# Designing a minibinder against a predicted acetyltransferase

The surface covered by the binder lay on a predicted acetyltransferase from Eubacteriales, and consisted of one face of a helix together with neighbouring strands and loops.

Target sequence: MNCELKKLSPDDGRDIYDMLQKLPKDENGFTNGCSGLTYEEFKKWLVKNNNMSNGIGIEEWMVPQNNYWLFIDGIPVGMGKLRHYLTDKLRKDGGHIGYSILLDYRNKGYGKILLKMLIDCAKDMKIDRLLLMVHNHNVTSIKTALANDGIIEKVDSKCHFIWIENKY

Starting binder, 79 residues: MSLEEKVKELLKKYGLDEKDVDFSFYYDEDDKDLYFILKINGEYYSALFDYDGGKAKASLKIDEKIFNILKKIAKEIFK

The target helix presented nonpolar Val139, Ile142 and Leu146 around positively charged Lys143. Its strands contributed Ile151, Ile152, Glu153, Val155 and His160, and its loops added Asn136, Asp156 and Ser157. The binder met this surface with strands and loops of its own.

All structures here were computed, and each verdict came from a predicted interface score, not a measured affinity. Each candidate was made from, and compared with, the best design so far, called the working design.

## 1. D31V and L60I

Binder Asp31 formed a salt bridge with target Lys143. In another loop, binder Leu60 touched target Ile151 and Glu153 and shared a backbone hydrogen bond with Ile152. The candidate was inferior by the score. No reliable binding arrangement was predicted, and the effects of the two substitutions could not be separated.

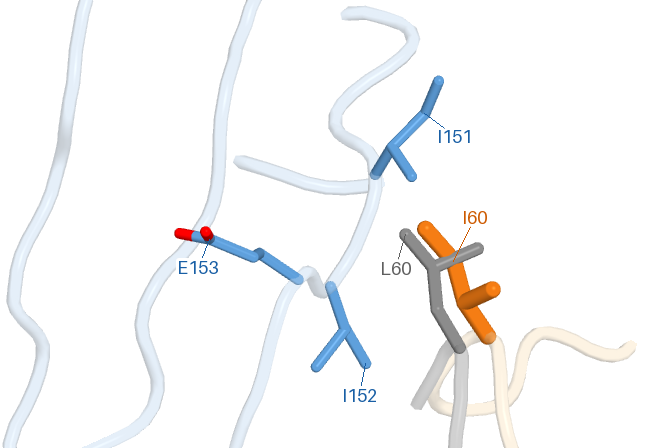
L60I beside target Ile151, Ile152 and Glu153, with the old side chain gray, the new one orange and target residues blue. Only one of the repeated predictions is pictured each time, with dashes for its possible hydrogen bonds; a bond that most other predictions lack is treated as absent in the text.

## 2. D33Q and Y35N

On the binder's second strand, Asp33 paired with target Lys143, while Tyr35 lay against target Val139, Ile142 and His160, hydrogen bonding to the last. By the score, this pair was far inferior, and the binder could not be placed with confidence. Losing the charge, the ring or both may have been responsible.

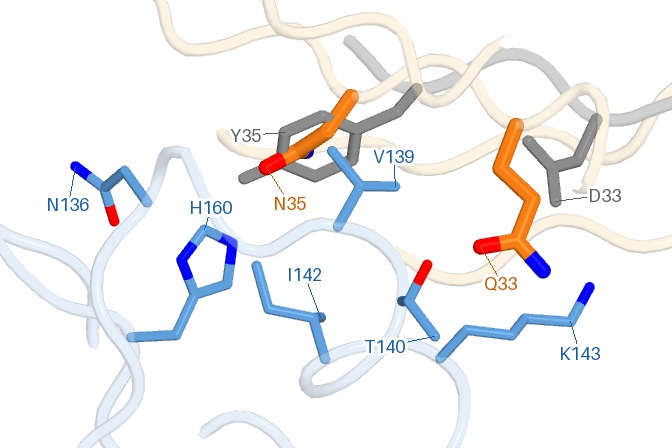
Y35N and D33Q near target Val139, Ile142, Lys143 and His160.

## 3. E18P and Y26H

Binder Glu18 sat in a loop without lasting target contact, and Tyr26, on the first strand, touched target Val139. The candidate proved superior by the score and became the working design. His26 still met Val139, Pro18 stayed off the target, and binder Ile37 lost contact with target His160. Proline may have stiffened the loop, but neither substitution could be credited alone.

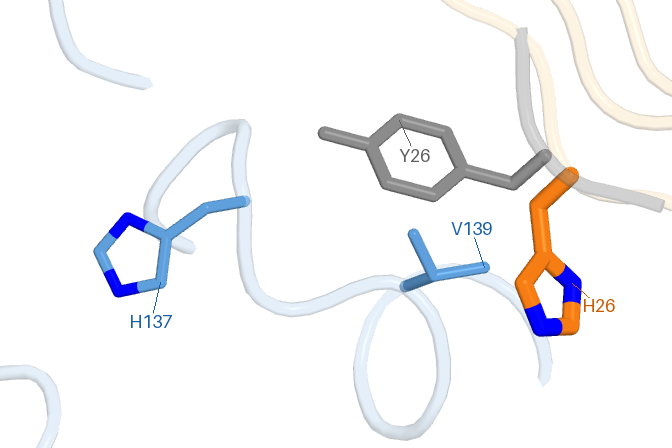
Y26H with target His137 and Val139.

## 4. E9K

Glu9, in the binder's first helix, had no regular partner on the target. Reversing its charge gave a candidate superior by the score, which was carried forward. Lys9 found no partner either, although binder Ile37 now reached target Val155. Altered electrostatics may have helped; the contacts offered no clear explanation.

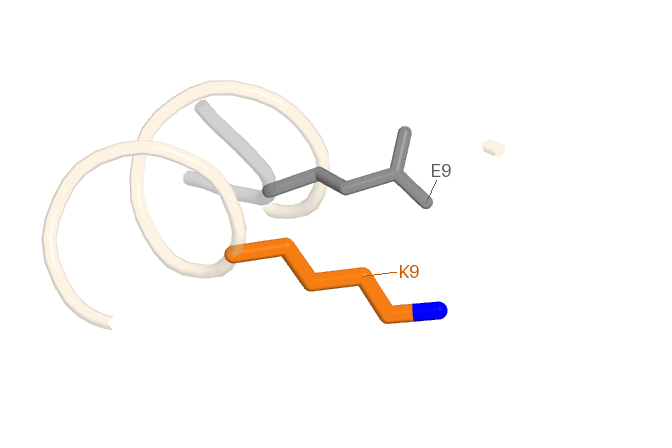
E9K, with no target residue near enough to draw.

## 5. Y44A

Tyr44, on the binder's third strand, covered target Val155, Asp156 and Ser157. The score marked alanine as far inferior. Ala44 reached only Val155, and nearby contacts rearranged. A methyl group was probably too small to cover this stretch of the target.

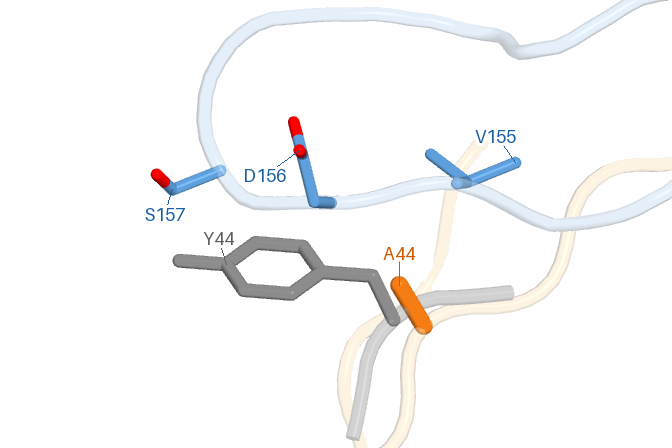
Y44A beside target Val155, Asp156 and Ser157.

## 6. Y35S and K57I

In the working design, binder Tyr35 had its original contacts plus a hydrogen bond to the backbone of target Asn136. Binder Lys57, in a loop, rested on target Leu146 and bonded to its backbone. The result was far inferior by the score.

The binder shifted: Ser35 kept only the Asn136 bond, Ile57 met target Lys143, and binder Asp28 and Asp31 lost their salt bridges to that lysine. Removing the ring may have unseated the binder, though K57I could also have contributed.

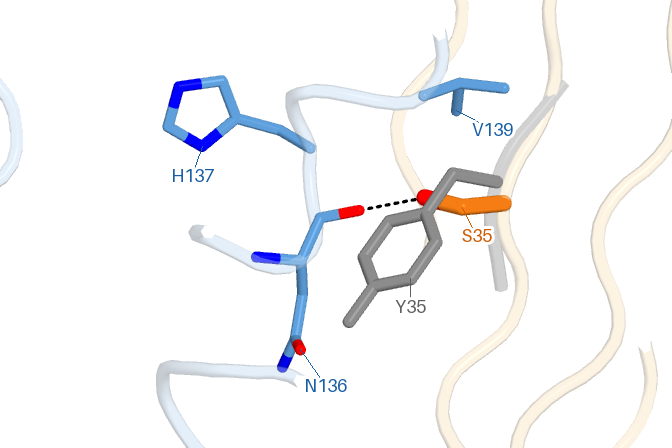
Y35S near target Asn136, His137 and Val139, with the old binder overlaid on the new pose.

## 7. S59I

The binder's loop residue Ser59 nestled against target Ile152. Isoleucine here was far inferior by the score. Ile59 made no persistent target contact, and the hydrogen bond from binder Ser46 to target His160 was among those lost. The bulky, branched side chain probably did not fit where serine had, despite the nonpolar neighbour.

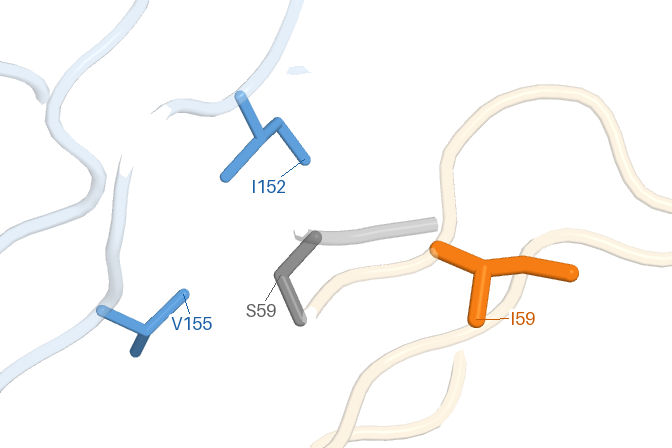
S59I with target Ile152 and Val155.

## 8. D33E and K57L

Binder Asp33 held a salt bridge to target Lys143, and binder Lys57 both touched and hydrogen bonded to target Leu146. Together the substitutions were far inferior by the score, yielding no trustworthy model of the complex. Glutamate placed the charge farther from the backbone, and leucine lacked a side-chain hydrogen bond donor; either might have mattered.

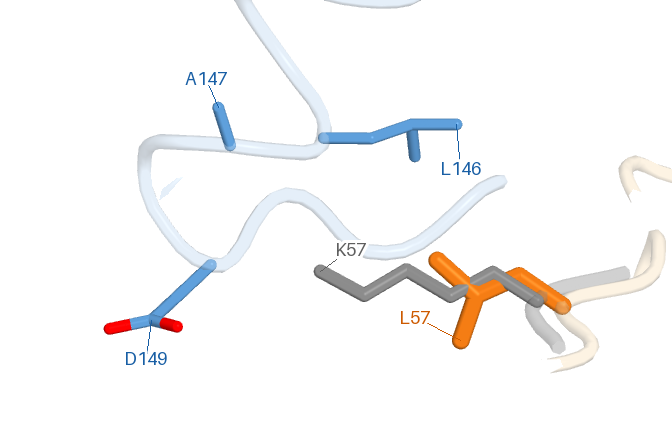
K57L near target Leu146, Ala147 and Asp149.

## 9. K57L

Here binder Lys57, the partner of target Leu146, was replaced alone. The candidate came out inferior by the score. Leu57 still touched Leu146 but could not bond to its backbone, suggesting that a polar, positive tip was useful. The larger drop in candidate 8 implied that D33E had added harm, at least alongside K57L.

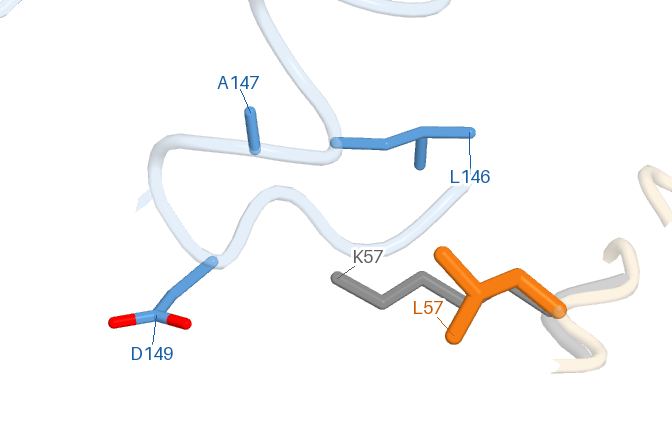
K57L beside target Leu146, Ala147 and Asp149.

## 10. K39E

Lys39, on the binder's second strand, did not consistently touch the target. By the score, glutamate was inferior. Glu39 also stayed clear, while binder Tyr35 lost its bond to target Asn136. The charge reversal may have acted indirectly, but the contacts left the cause uncertain.

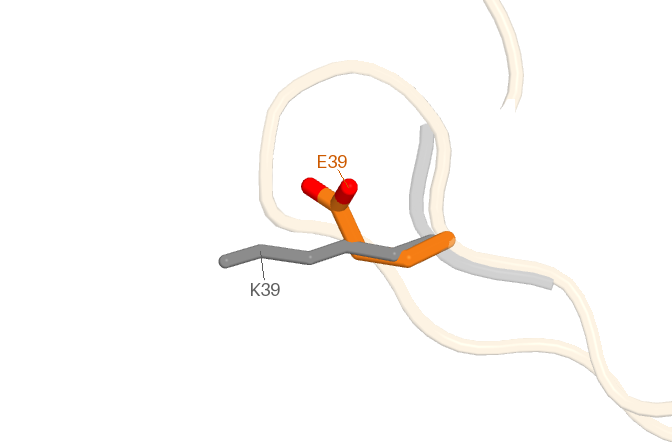
K39E, with no target residue within drawing distance.

## 11. Y35F

Binder Tyr35 sat against target Val139, Ile142 and His160, with hydrogen bonds to His160 and the Asn136 backbone. Removing its hydroxyl made the candidate superior by the score, and it became the working design. Phe35 kept the packing without either bond, and binder Ile37 moved from target Val155 back to His160. The ring therefore seemed to be what this largely nonpolar patch favored, consistent with candidates 2 and 6. A partly buried hydroxyl can cost more in lost hydration than its bonds repay.

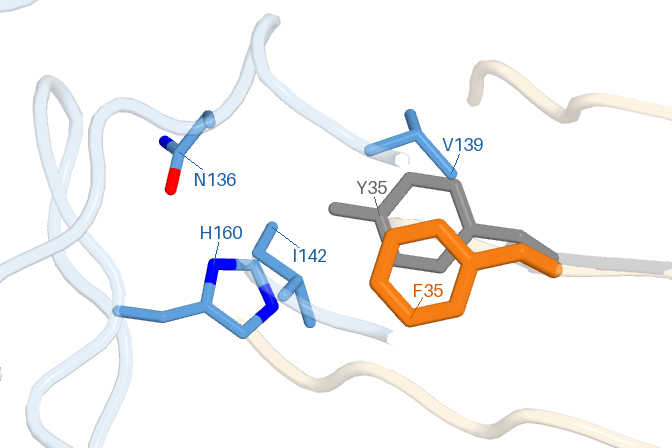
Y35F among target Asn136, Val139, Ile142 and His160.

## 12. G54E

Binder Gly54 occupied a loop with no sustained target contact. The score was essentially unchanged, so glycine stayed. Glu54 did not engage the target either, which probably explained the tolerance.

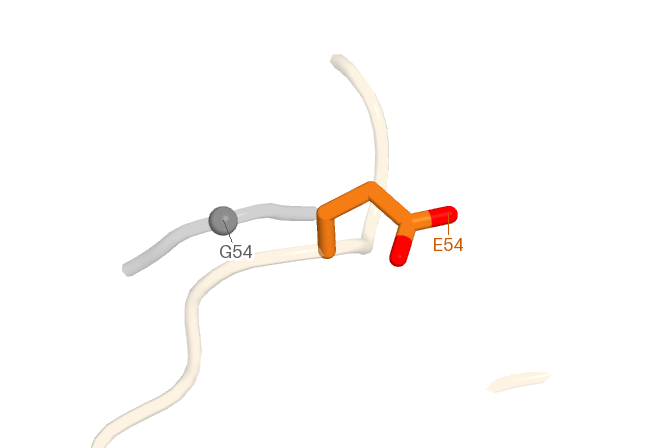
G54E, with no target residue close enough to show.

## 13. K57R

Binder Lys57 now leaned on target Leu146 without a hydrogen bond. Arginine was equivalent by the score and was not adopted. Arg57 kept the contact and restored the backbone bond. Either long, positive side chain apparently served, and the bond itself brought no evident gain.

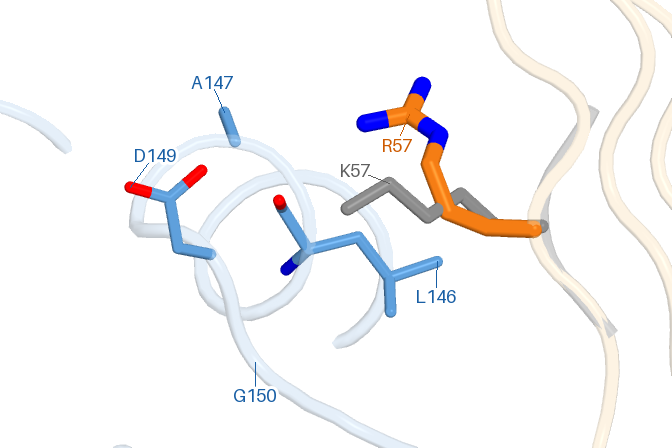
K57R near target Leu146, Ala147, Asp149 and Gly150.

## 14. Y44M

Binder Tyr44 spanned target Val155, Asp156 and Ser157. This candidate scored about level with the working design, which was retained. Met44 reached Val155 and Asp156, though not Ser157. Set beside the alanine result, this suggested that the position needed bulk and reach more than aromaticity.

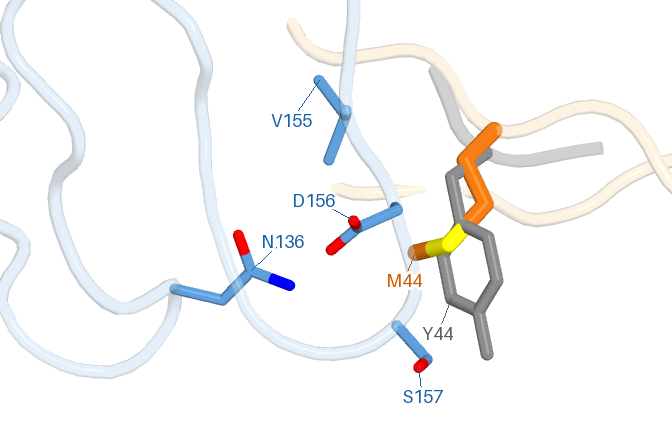
Y44M with target Asn136, Val155, Asp156 and Ser157.

## 15. L38I

Leu38, on the binder's second strand, lay outside the interface. The substitution made no real difference to the score and was set aside. Ile38 likewise stayed off the target, and its similar size and chemistry presumably preserved the strand.

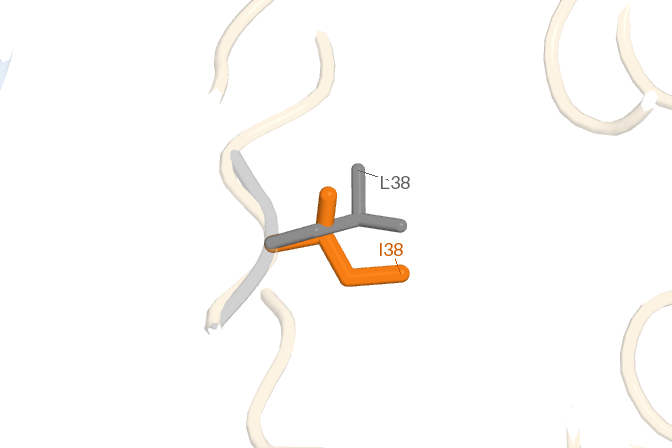
L38I, with no target residue in drawing range.

## 16. L48Q and A58V

Leu48, on the binder's third strand, pressed against target Lys143 and Leu146, while binder Ala58, in a loop, only grazed target Ile152. The pair was far inferior by the score. Gln48 retained only Leu146, and Val58 still just brushed Ile152. A polar amide likely suited the helix face poorly, although an effect of valine on the loop could not be excluded.

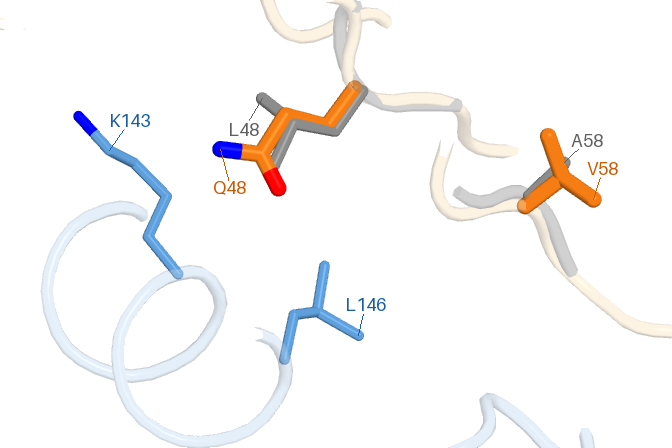
L48Q and A58V with target Lys143 and Leu146.

## 17. L60F

Binder Leu60 contacted target Ile151 and Glu153, its backbone bonded to that of Ile152. Phenylalanine was inferior by the score. Phe60 lay along target Ile152 through Val155 without the backbone bond. Binder Leu48 and Lys57 lost target Leu146, which binder Ala58 picked up, and binder Ser59 left Ile152. The larger ring seemed to have displaced the loop.

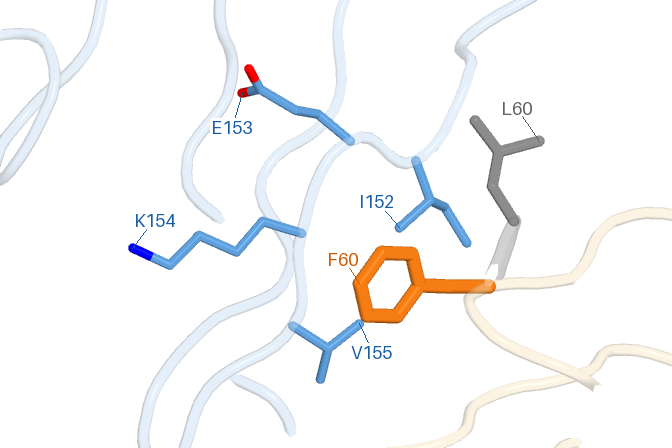
L60F beside target Ile152, Glu153, Lys154 and Val155, with the old binder overlaid on the new pose.

## 18. F25A

Phe25, on the binder's first strand, had no stable contact with the target. Alanine was comparable by the score, and the working design stood. Ala25 also lay outside the interface, which was probably why losing this ring mattered little.

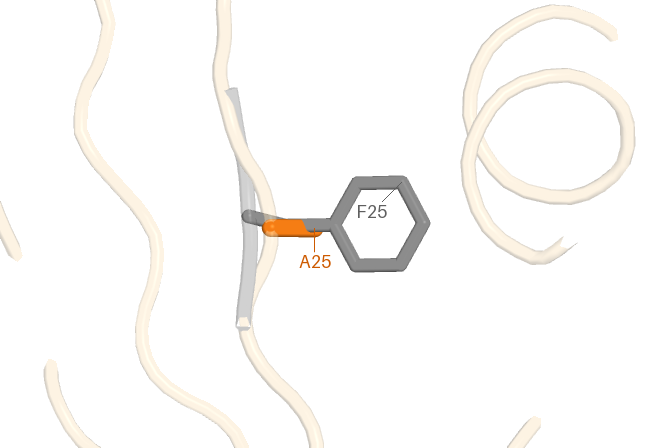
F25A, with no target residue near enough to appear.

## The final design and what the target favored

Candidate 11 was the best overall. It carried E9K, E18P, Y26H and Y35F, was far superior to the start by the score, and had a confidently predicted interface.

Final sequence: MSLEEKVKKLLKKYGLDPKDVDFSFHYDEDDKDLFFILKINGEYYSALFDYDGGKAKASLKIDEKIFNILKKIAKEIFK

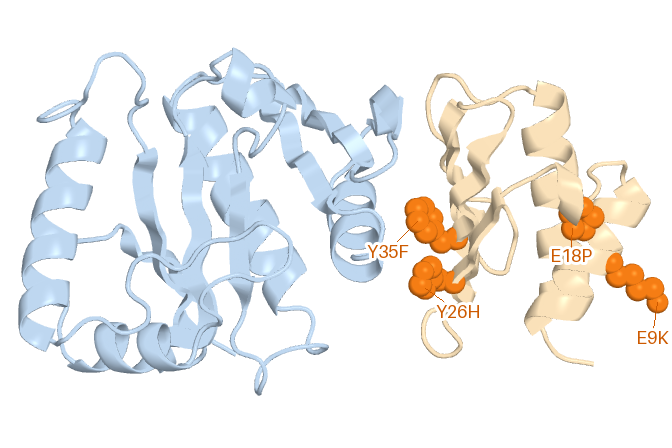
The final complex, with the target pale blue, the binder pale orange and side chains that differ from the start as orange spheres.

Against the target helix, the predictions favored nonpolar packing: phenylalanine at binder position 35 facing Val139, Ile142 and neighbouring His160, and probably leucine at 48 facing Lys143 and Leu146. Binder Asp28, Asp31 and Asp33 supplied negative charge around target Lys143, although none was varied alone. Binder His26 touched target Val139, while binder Ile37 and Ser46, both untested, met target His160.

Around this centre, the predictions favored a large side chain such as tyrosine or methionine at binder position 44, and lysine or arginine at 57. Along the target strand bearing Ile152, they favored a small serine at binder position 59 and leucine at 60 with its backbone hydrogen bond intact.

The substitutions to avoid, by the score, were alanine at 44, leucine at 57, isoleucine at 59, phenylalanine at 60 and glutamate at 39. Paired substitutions also cast doubt on small polar residues at 35, glutamine at 48, isoleucine at 60 and replacing Asp31 or Asp33. Even without direct contact, lysine at 9 and 39 gave better predicted binding than glutamate.